Scientist: The target is a nucleotidyltransferase domain-containing protein, with this sequence: MTRDIQPLLRKIVEILVTEYQPERIILFGSRAYGESDRTSDIDLLILKETDKSFPKRWAEVCELTAEIVGTIPFSPLVITPAELEKRCAKGDQFFEEILTRGKVLYARRG

The starting minibinder is: PPSRSEIKRRALAAAMEVMENIMELMEEIGGEDGGFSFFQLFKLATGVYAAIKRLFAKLLEEEE

Backbone model:
């Protein structure tokens, strides 16, 4: 079953850009790779400079987006630019796949 | 007595606190260097939180 989630994604991106100000937002996983159904997660890689711990980053994003996301499965993976660079230097295939197959929804102009 | 909306907000806030604690524990055990294993645990935790949200939304919505 295919369902257009683009309006929802646009609203999520708008909220995050306005309230969280990330460097980049990338959609990955089954919804980005054309393998999704109704129960598929919305998997977002959110690149954000922050000193907060990983759980605190997740909670903040979840709270900011709670009303628009509702009960849809949502997995915001928040990492810093330094963390992403470290993983890429190690050849981490998980992050490499996201960067090559993921769909960039937002990129801050430097 | 608190409204149904307030009960929902309190329940979700409590669930979020629990999920934050679980994620802190997973970070200490699996470590960020684990990569894929940490991500699998992360997906489990977010899935549980989503299930809690669905349960409460269903229960409270039916009473309105």
């Amino acid at each position: 079953m295919t369902r257009d989630i683009q309006p929802l994604l646009r609203k999520i991106v708008e909220i995050l850009v306005t309230e969280y100000q990330p460097e980049r937002i990338i959609l990955f996983g089954s919804r980005a790779y054309g393998e999704s159904d109704r129960t598929s997660d919305i998997d977002l890689l959110i690149l954000k400079e922050t000193d907060k711990s990983f759980p605190k980053r997740w909670a903040e994003v979840c709270e900011l987006t709670a009303e628009i996301v509702g009960t849809i499965p949502f997995s915001p993976l928040v990492i810093t630019p330094a963390e992403l660079e470290k993983r890429c230097a190690k050849g981490d295939q998980f992050f490499e796949e996201i960067l090559t197959r993921g769909k960039v929804l937002y990129a801050r102009r430097g | 007595p608190p409204s149904r909306s307030e009960i929902k907000r309190r329940a979700l806030a409590a669930a979020m606190e629990v999920m934050e604690n679980i994620m802190e524990l997973m970070e200490e055990i699996g470590g960020e260097d684990g990569g894929f294993s940490f991500f699998q645990l992360f997906k489990l935790a977010t899935g549980v939180y989503a299930a809690i949200k669905r349960l409460f939304a269903k229960l409270l919505e039916e009473e309105e």

Colleague: All the structures and binding effects here are computed, not measured.

Scientist: The first step is E20→D + T46→L + Y49→H in the binder. E20 forms a salt bridge with target K56, T46 hydrogen-bonds to target S75, and both T46 and Y49 rest on target W58. Does this improve binding?

Colleague: No, the prediction is a regression, with no reliable pose. Leucine cannot supply threonine's hydroxyl, which may matter, but three mutations share the blame.

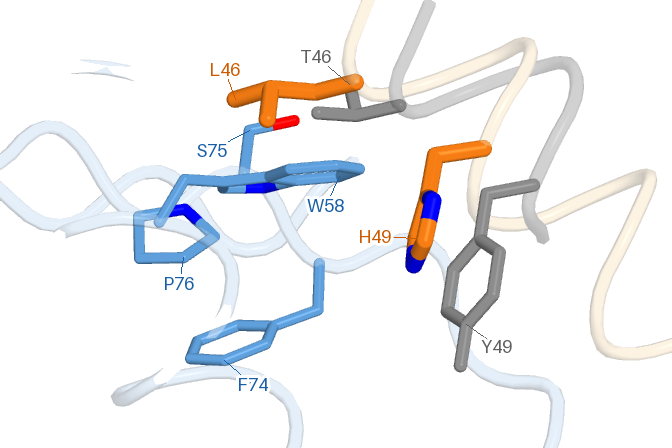
T46→L and Y49→H near target W58, F74, S75 and P76, with old side chains gray, new ones orange and target residues blue. Throughout, dashed lines are the polar contacts of just the one model drawn; only those that persist from model to model count as bonds in the text.

Scientist: Back on the starting design, what does K53→Y + R54→A do? K53 hydrogen-bonds to the backbone of target G70, and R54 touches target T71.

Colleague: Nothing notable; the predicted interaction holds. Both contacts disappear and the pose shifts, so they seem dispensable. The starting design stays.

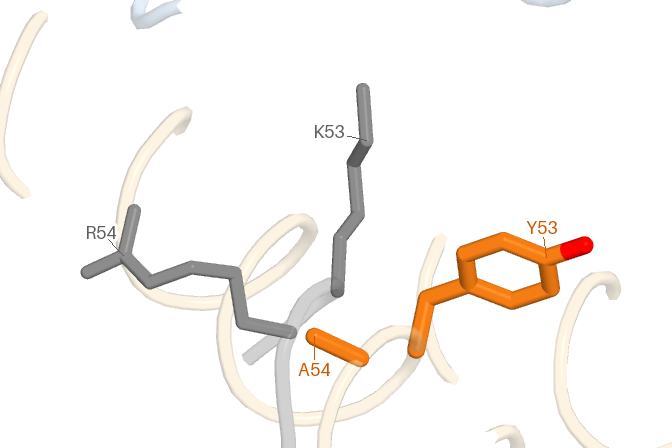
K53→Y and R54→A, with the old binder laid onto the new pose and no target residue close enough to draw.

Scientist: Next is F42→T + A50→V + R54→K. F42 lies against target F54, W58 and S75 through L77, A50 has no steady partner, and R54 touches target T71. Would skipping this mean missing a better binder?

Colleague: Yes, it is predicted to bind far better and becomes the best design so far. T42 touches only target S75 and P76, while V50 and K54 make no steady contact. The pose shifts, bringing binder L12 and A15 onto target W58 and breaking E20's salt bridge. Removing the bulky ring may let the helices settle differently, though that mutation isn't isolated.

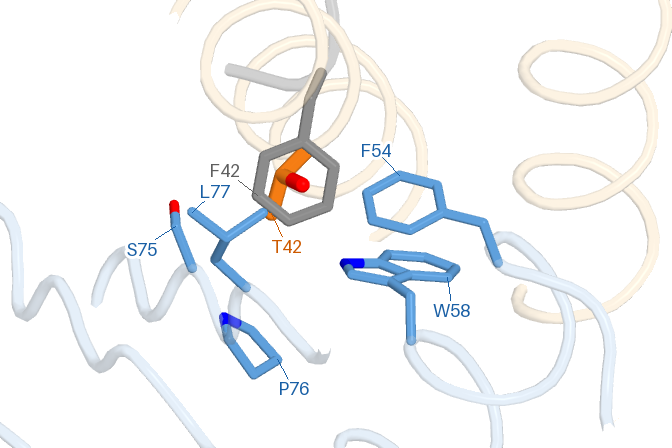
F42→T among target F54, W58, S75, P76 and L77.

Scientist: On that design, E20, F36, F38 and A45 touch target P55, F94, F54 and W58, respectively. Should E20→D + F36→Y + F38→D + A45→P keep, gain or lose binding?

Colleague: It is likely to lose a great deal, and no dependable pose emerges. Proline probably disrupts the second helix, and aspartate is a poor partner for an aromatic ring.

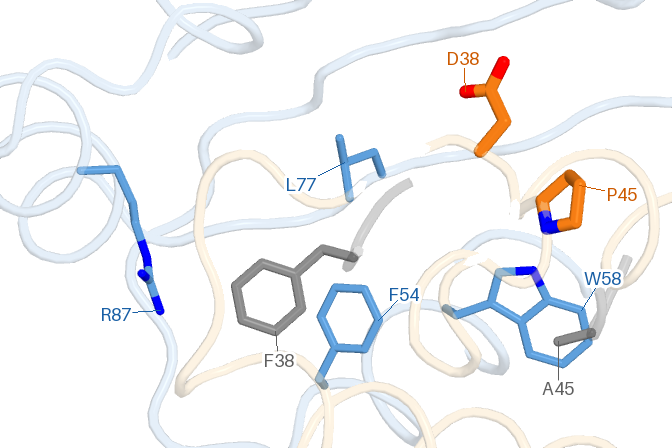
F38→D and A45→P laid onto the earlier pose, near target F54, W58, L77 and R87.

Scientist: Is M19→V + F36→V an improvement? M19 spans target F54, P55 and W58, and F36 meets target F94.

Colleague: No, a large predicted regression. V36 still meets F94, but V19 reaches only W58, and binder L12 and A15 leave that ring. Valine is probably too short to replace methionine here.

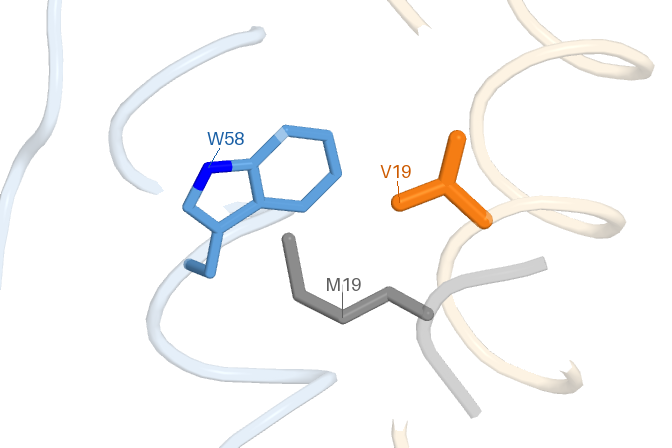
M19→V beside target W58, with the old binder laid onto the new pose.

Scientist: What does M16→L + D33→M + G34→V + A45→I do? M16 covers target P55, K56 and A59, D33's backbone hydrogen-bonds to target R87, G34 grazes target R87 and D92, and A45 touches target W58.

Colleague: It greatly loosens the modelled interaction. L16 moves to target W58, A59 and E63, and the mutated loop lets go. I45 stays on W58, but its bulk may help displace binder L12 and A15.

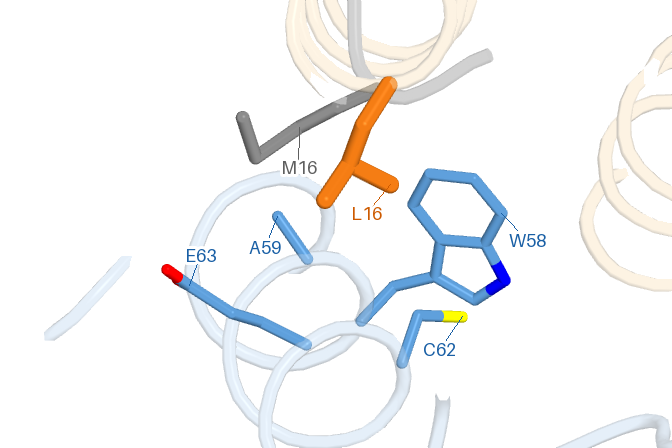
M16→L near target W58, A59, C62 and E63, with the old binder laid onto the new pose.

Scientist: I'm tempted to drop G35→P + F38→V + A45→E + Y49→M. G35's backbone hydrogen-bonds to target D92, F38 touches target F54, and A45 and Y49 touch target W58. Would I miss a better binder?

Colleague: No, predicted binding falls sharply, leaving no trustworthy pose. Proline lacks a backbone NH to donate, and glutamate puts a charge beside tryptophan; either could hurt.

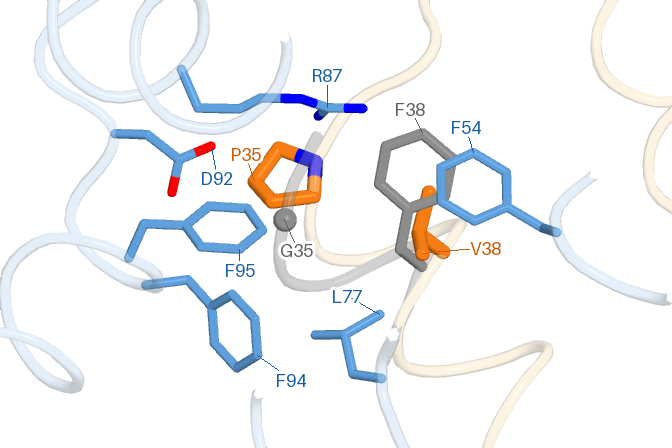
G35→P and F38→V near target F54, L77, R87, D92, F94 and F95.

Scientist: F36 rests on target F94, and F39 on target F28, D43 and F94. What is expected of F36→R + F39→Y?

Colleague: A likely gain, making this the best design so far. Y39 keeps those contacts and adds a hydrogen bond to D43, R36 still lies on F94, and binder T46 picks up target P73 and F74. Tyrosine seems suited to a site that is partly aromatic and partly acidic, although R36 may contribute.

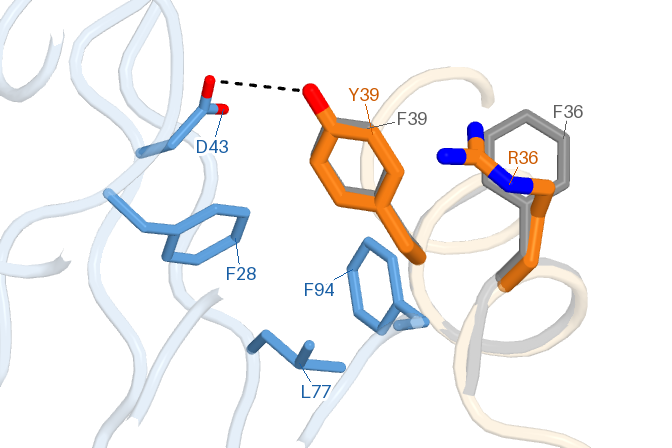
F39→Y and F36→R near target F28, D43, L77 and F94.

Scientist: From there, does M19→Y + M23→I + D33→E + Y49→R improve binding? Both methionines touch target F54 and P55, M19 also reaches target W58, D33 now has a salt bridge to target R87, and Y49 touches target W58 and C62.

Colleague: No, it is predicted to be far worse. The pose shifts, I23 moves onto W58, and Y19, E33 and R49 only skim the target. With valine also faring poorly at 19, methionine's combination of reach and flexibility may matter.

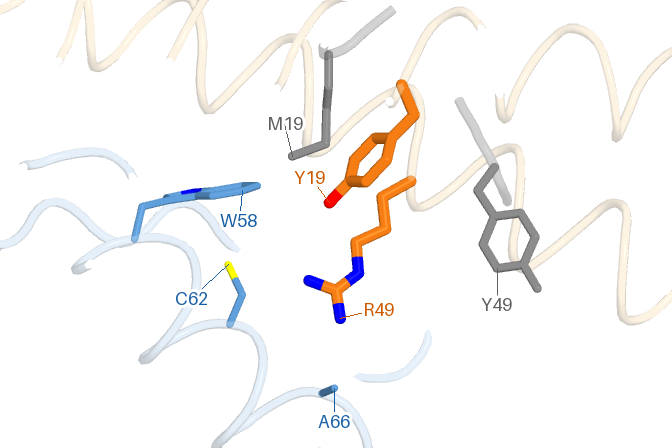
M19→Y and Y49→R near target W58, C62 and A66, with the old binder laid onto the new pose.

Scientist: And M16→L + T46→A? M16 covers target P55, K56 and A59, while T46 hydrogen-bonds to target W58, S75 and the F74 backbone.

Colleague: The computed interaction loosens greatly, and the pose is uncertain. Alanine cannot make those side-chain hydrogen bonds, though L16 has appeared in an earlier setback too.

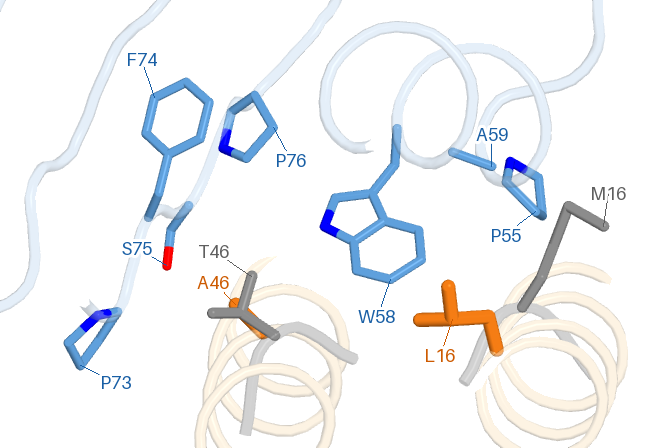
T46→A and M16→L laid onto the earlier pose, near target P55, W58, A59, F74 and S75.

Scientist: Would dropping L12→A + T42→I + A45→L cost me a better binder? L12 touches target W58, A59 and E63, T42 touches target S75, and A45 touches target W58.

Colleague: No, expected binding declines steeply. A12 loses contact, I42 meets target F54, and L45 hardly reaches W58. Binder A15 also leaves W58, suggesting that larger side chains at 42 and 45 hinder close approach.

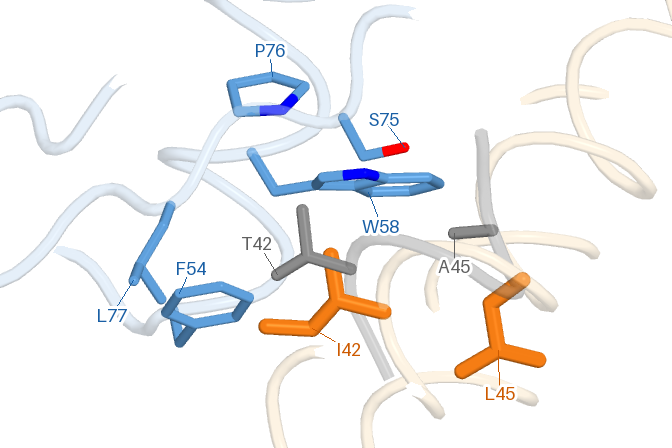
T42→I and A45→L near target F54, W58, S75, P76 and L77.

Scientist: How should F38→Y + K43→R + Y49→I fare? F38 touches target F54, K43 forms salt bridges with target D41 and D43, and Y49 touches target W58 and C62.

Colleague: A large loss is likely. Y38 stays on F54, but R43 pairs only with D41 and I49 has no steady contact. Losing the ring at 49 and the bridge to D43 could both count.

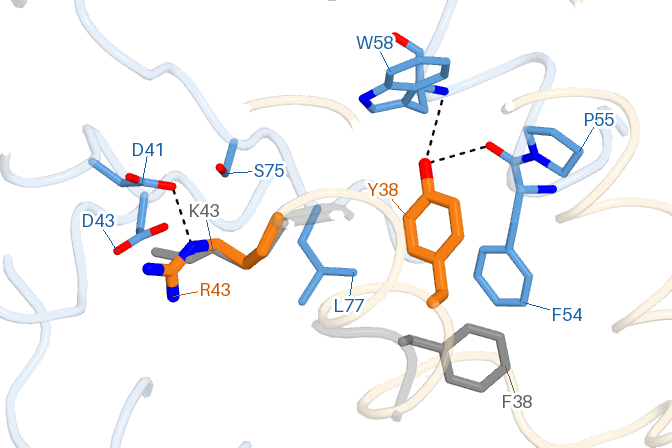
F38→Y and K43→R near target D41, D43, F54 and L77.

Scientist: Is L12→I + D33→E + R36→M + A45→V an improvement? L12 and A45 share target W58, D33 pairs with target R87, and R36 rests on target F94.

Colleague: No, a predicted regression. M36 and V45 keep their partners, but I12 trades W58 for target C62, and E33 only brushes R87. The same charge on a longer side chain apparently doesn't preserve that pairing.

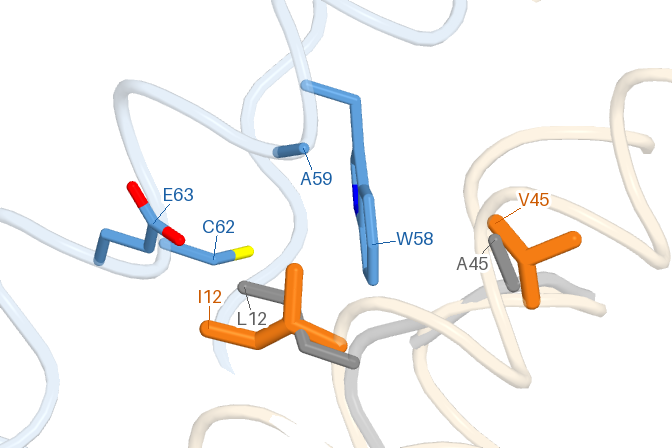
L12→I and A45→V near target W58, A59, C62 and E63.

Scientist: What does L12→Y + G34→T + T46→D do? L12 touches target W58, A59 and E63, G34 grazes target R87 and D92, and T46 hydrogen-bonds to target W58, S75 and F74.

Colleague: It loosens the predicted interaction considerably. Y12 lies on target W58 and C62, T34 grazes R87, and D46 loses the hydrogen bonds. Aspartate cannot donate as a hydroxyl does, and its charge may be costly here.

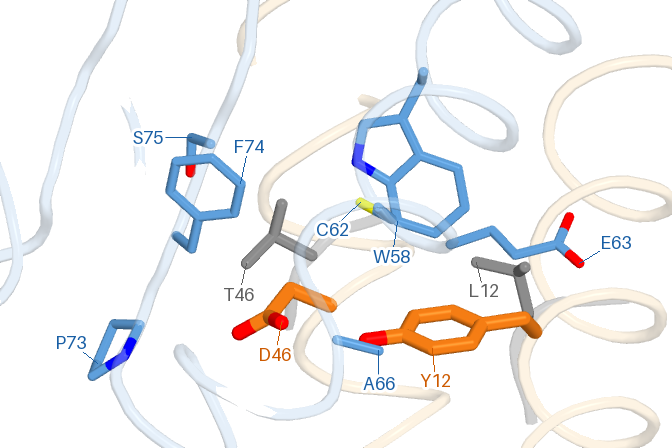
T46→D and L12→Y near target W58, C62, E63, P73, F74 and S75.

Scientist: Would I miss a better binder without L12→M + D33→N + Y39→R + L41→R? L12 touches target W58, D33 pairs with target R87, Y39 hydrogen-bonds to target D43, and L41 touches target F54.

Colleague: No, modelled binding is far weaker. R39 forms a salt bridge with D43 and R41 stays on F54, but M12 loses contact and neutral N33 gives up the R87 pairing. The new bridge apparently cannot offset the losses.

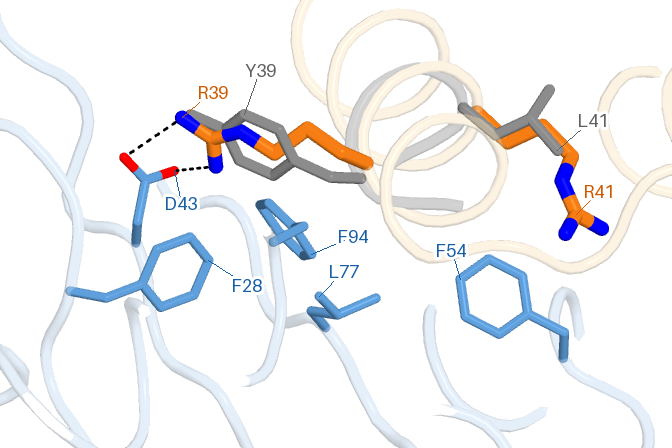
Y39→R and L41→R near target F28, D43, F54, L77 and F94.

Scientist: E20 touches target P55, and Y49 touches target W58 and C62. Should E20→I + Y49→F keep, gain or lose binding?

Colleague: It is likely to lose heavily. I20 spreads over target P55, K56 and A59, F49 keeps only W58, and binder L12 and A15 leave that ring. The new hydrophobic contact may pull the first helix out of place.

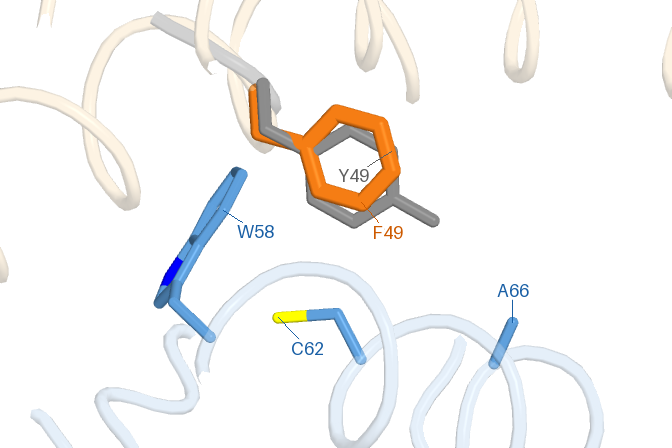
Y49→F near target W58, C62 and A66.

Scientist: Does L12→Y + A13→R + G34→T + L55→I improve binding? L12 touches target W58, A59 and E63, G34 grazes target R87 and D92, and A13 and L55 have no steady partners.

Colleague: Yes, a predicted improvement, and it is carried forward. Y12 lies against target W58, C62 and E63 and hydrogen-bonds to the C62 backbone, a plausible source of the gain. T34 remains marginal, while R13 and I55 make no steady contact. Y12 and T34 also accompanied T46→D, which points to D46 for that loss, although R13 and I55 might help indirectly.

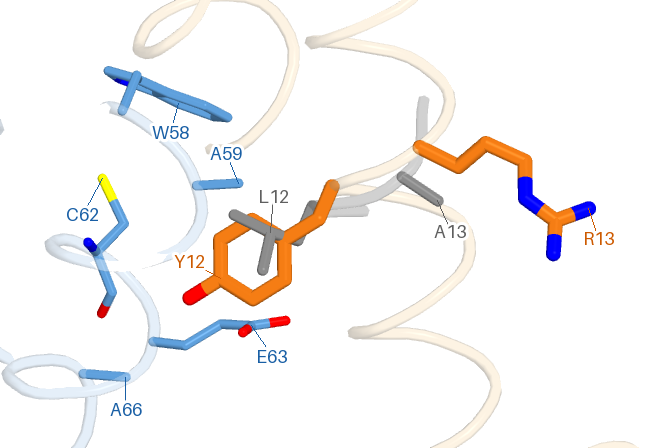
L12→Y and A13→R near target W58, A59, C62, E63 and A66.

Scientist: Which design is best overall?

Colleague: That one, with a confidently modelled interface and far better predicted binding than the start. It combines F42→T + A50→V + R54→K, then F36→R + F39→Y, then L12→Y + A13→R + G34→T + L55→I.

Its sequence is: PPSRSEIKRRAYRAAMEVMENIMELMEEIGGEDTGRSFYQLTKLATGVYVAIKKIFAKLLEEEE

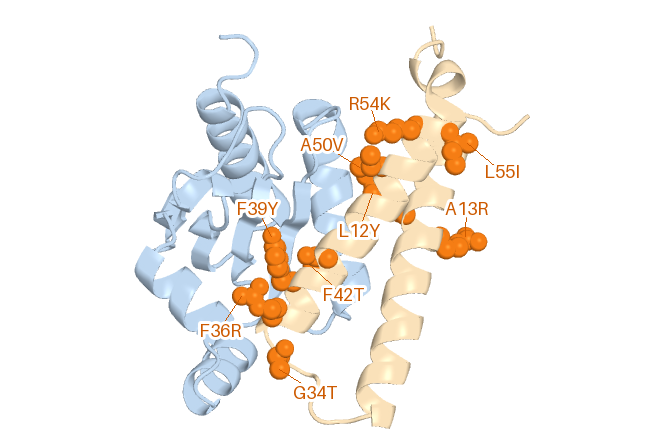
The final complex, with the target pale blue, the binder pale orange and side chains that differ from the start as orange spheres.

Scientist: So what does this target want from a binder?

Colleague: The predictions favor close packing around target F54, P55 and W58. On the binder, that means aromatic rings at 12, 38 and 49, flexible methionines at 16, 19 and 23, leucine at 41, and small residues at 15, 42 and 45. They also favor well-placed polar groups: T46's hydroxyl by target W58 and the F74 backbone, Y39 and K43 by the target's acidic D41/D43 patch, D33 by target R87, and G35's backbone by target D92.

They disfavor replacing T46, adding bulk or charge at 45, and putting proline in the second helix. Changes that pull binder positions 12 and 15 off target W58 repeatedly accompany weaker predicted binding, even when new contacts appear. Since every step combines mutations, these single-position preferences remain inferences.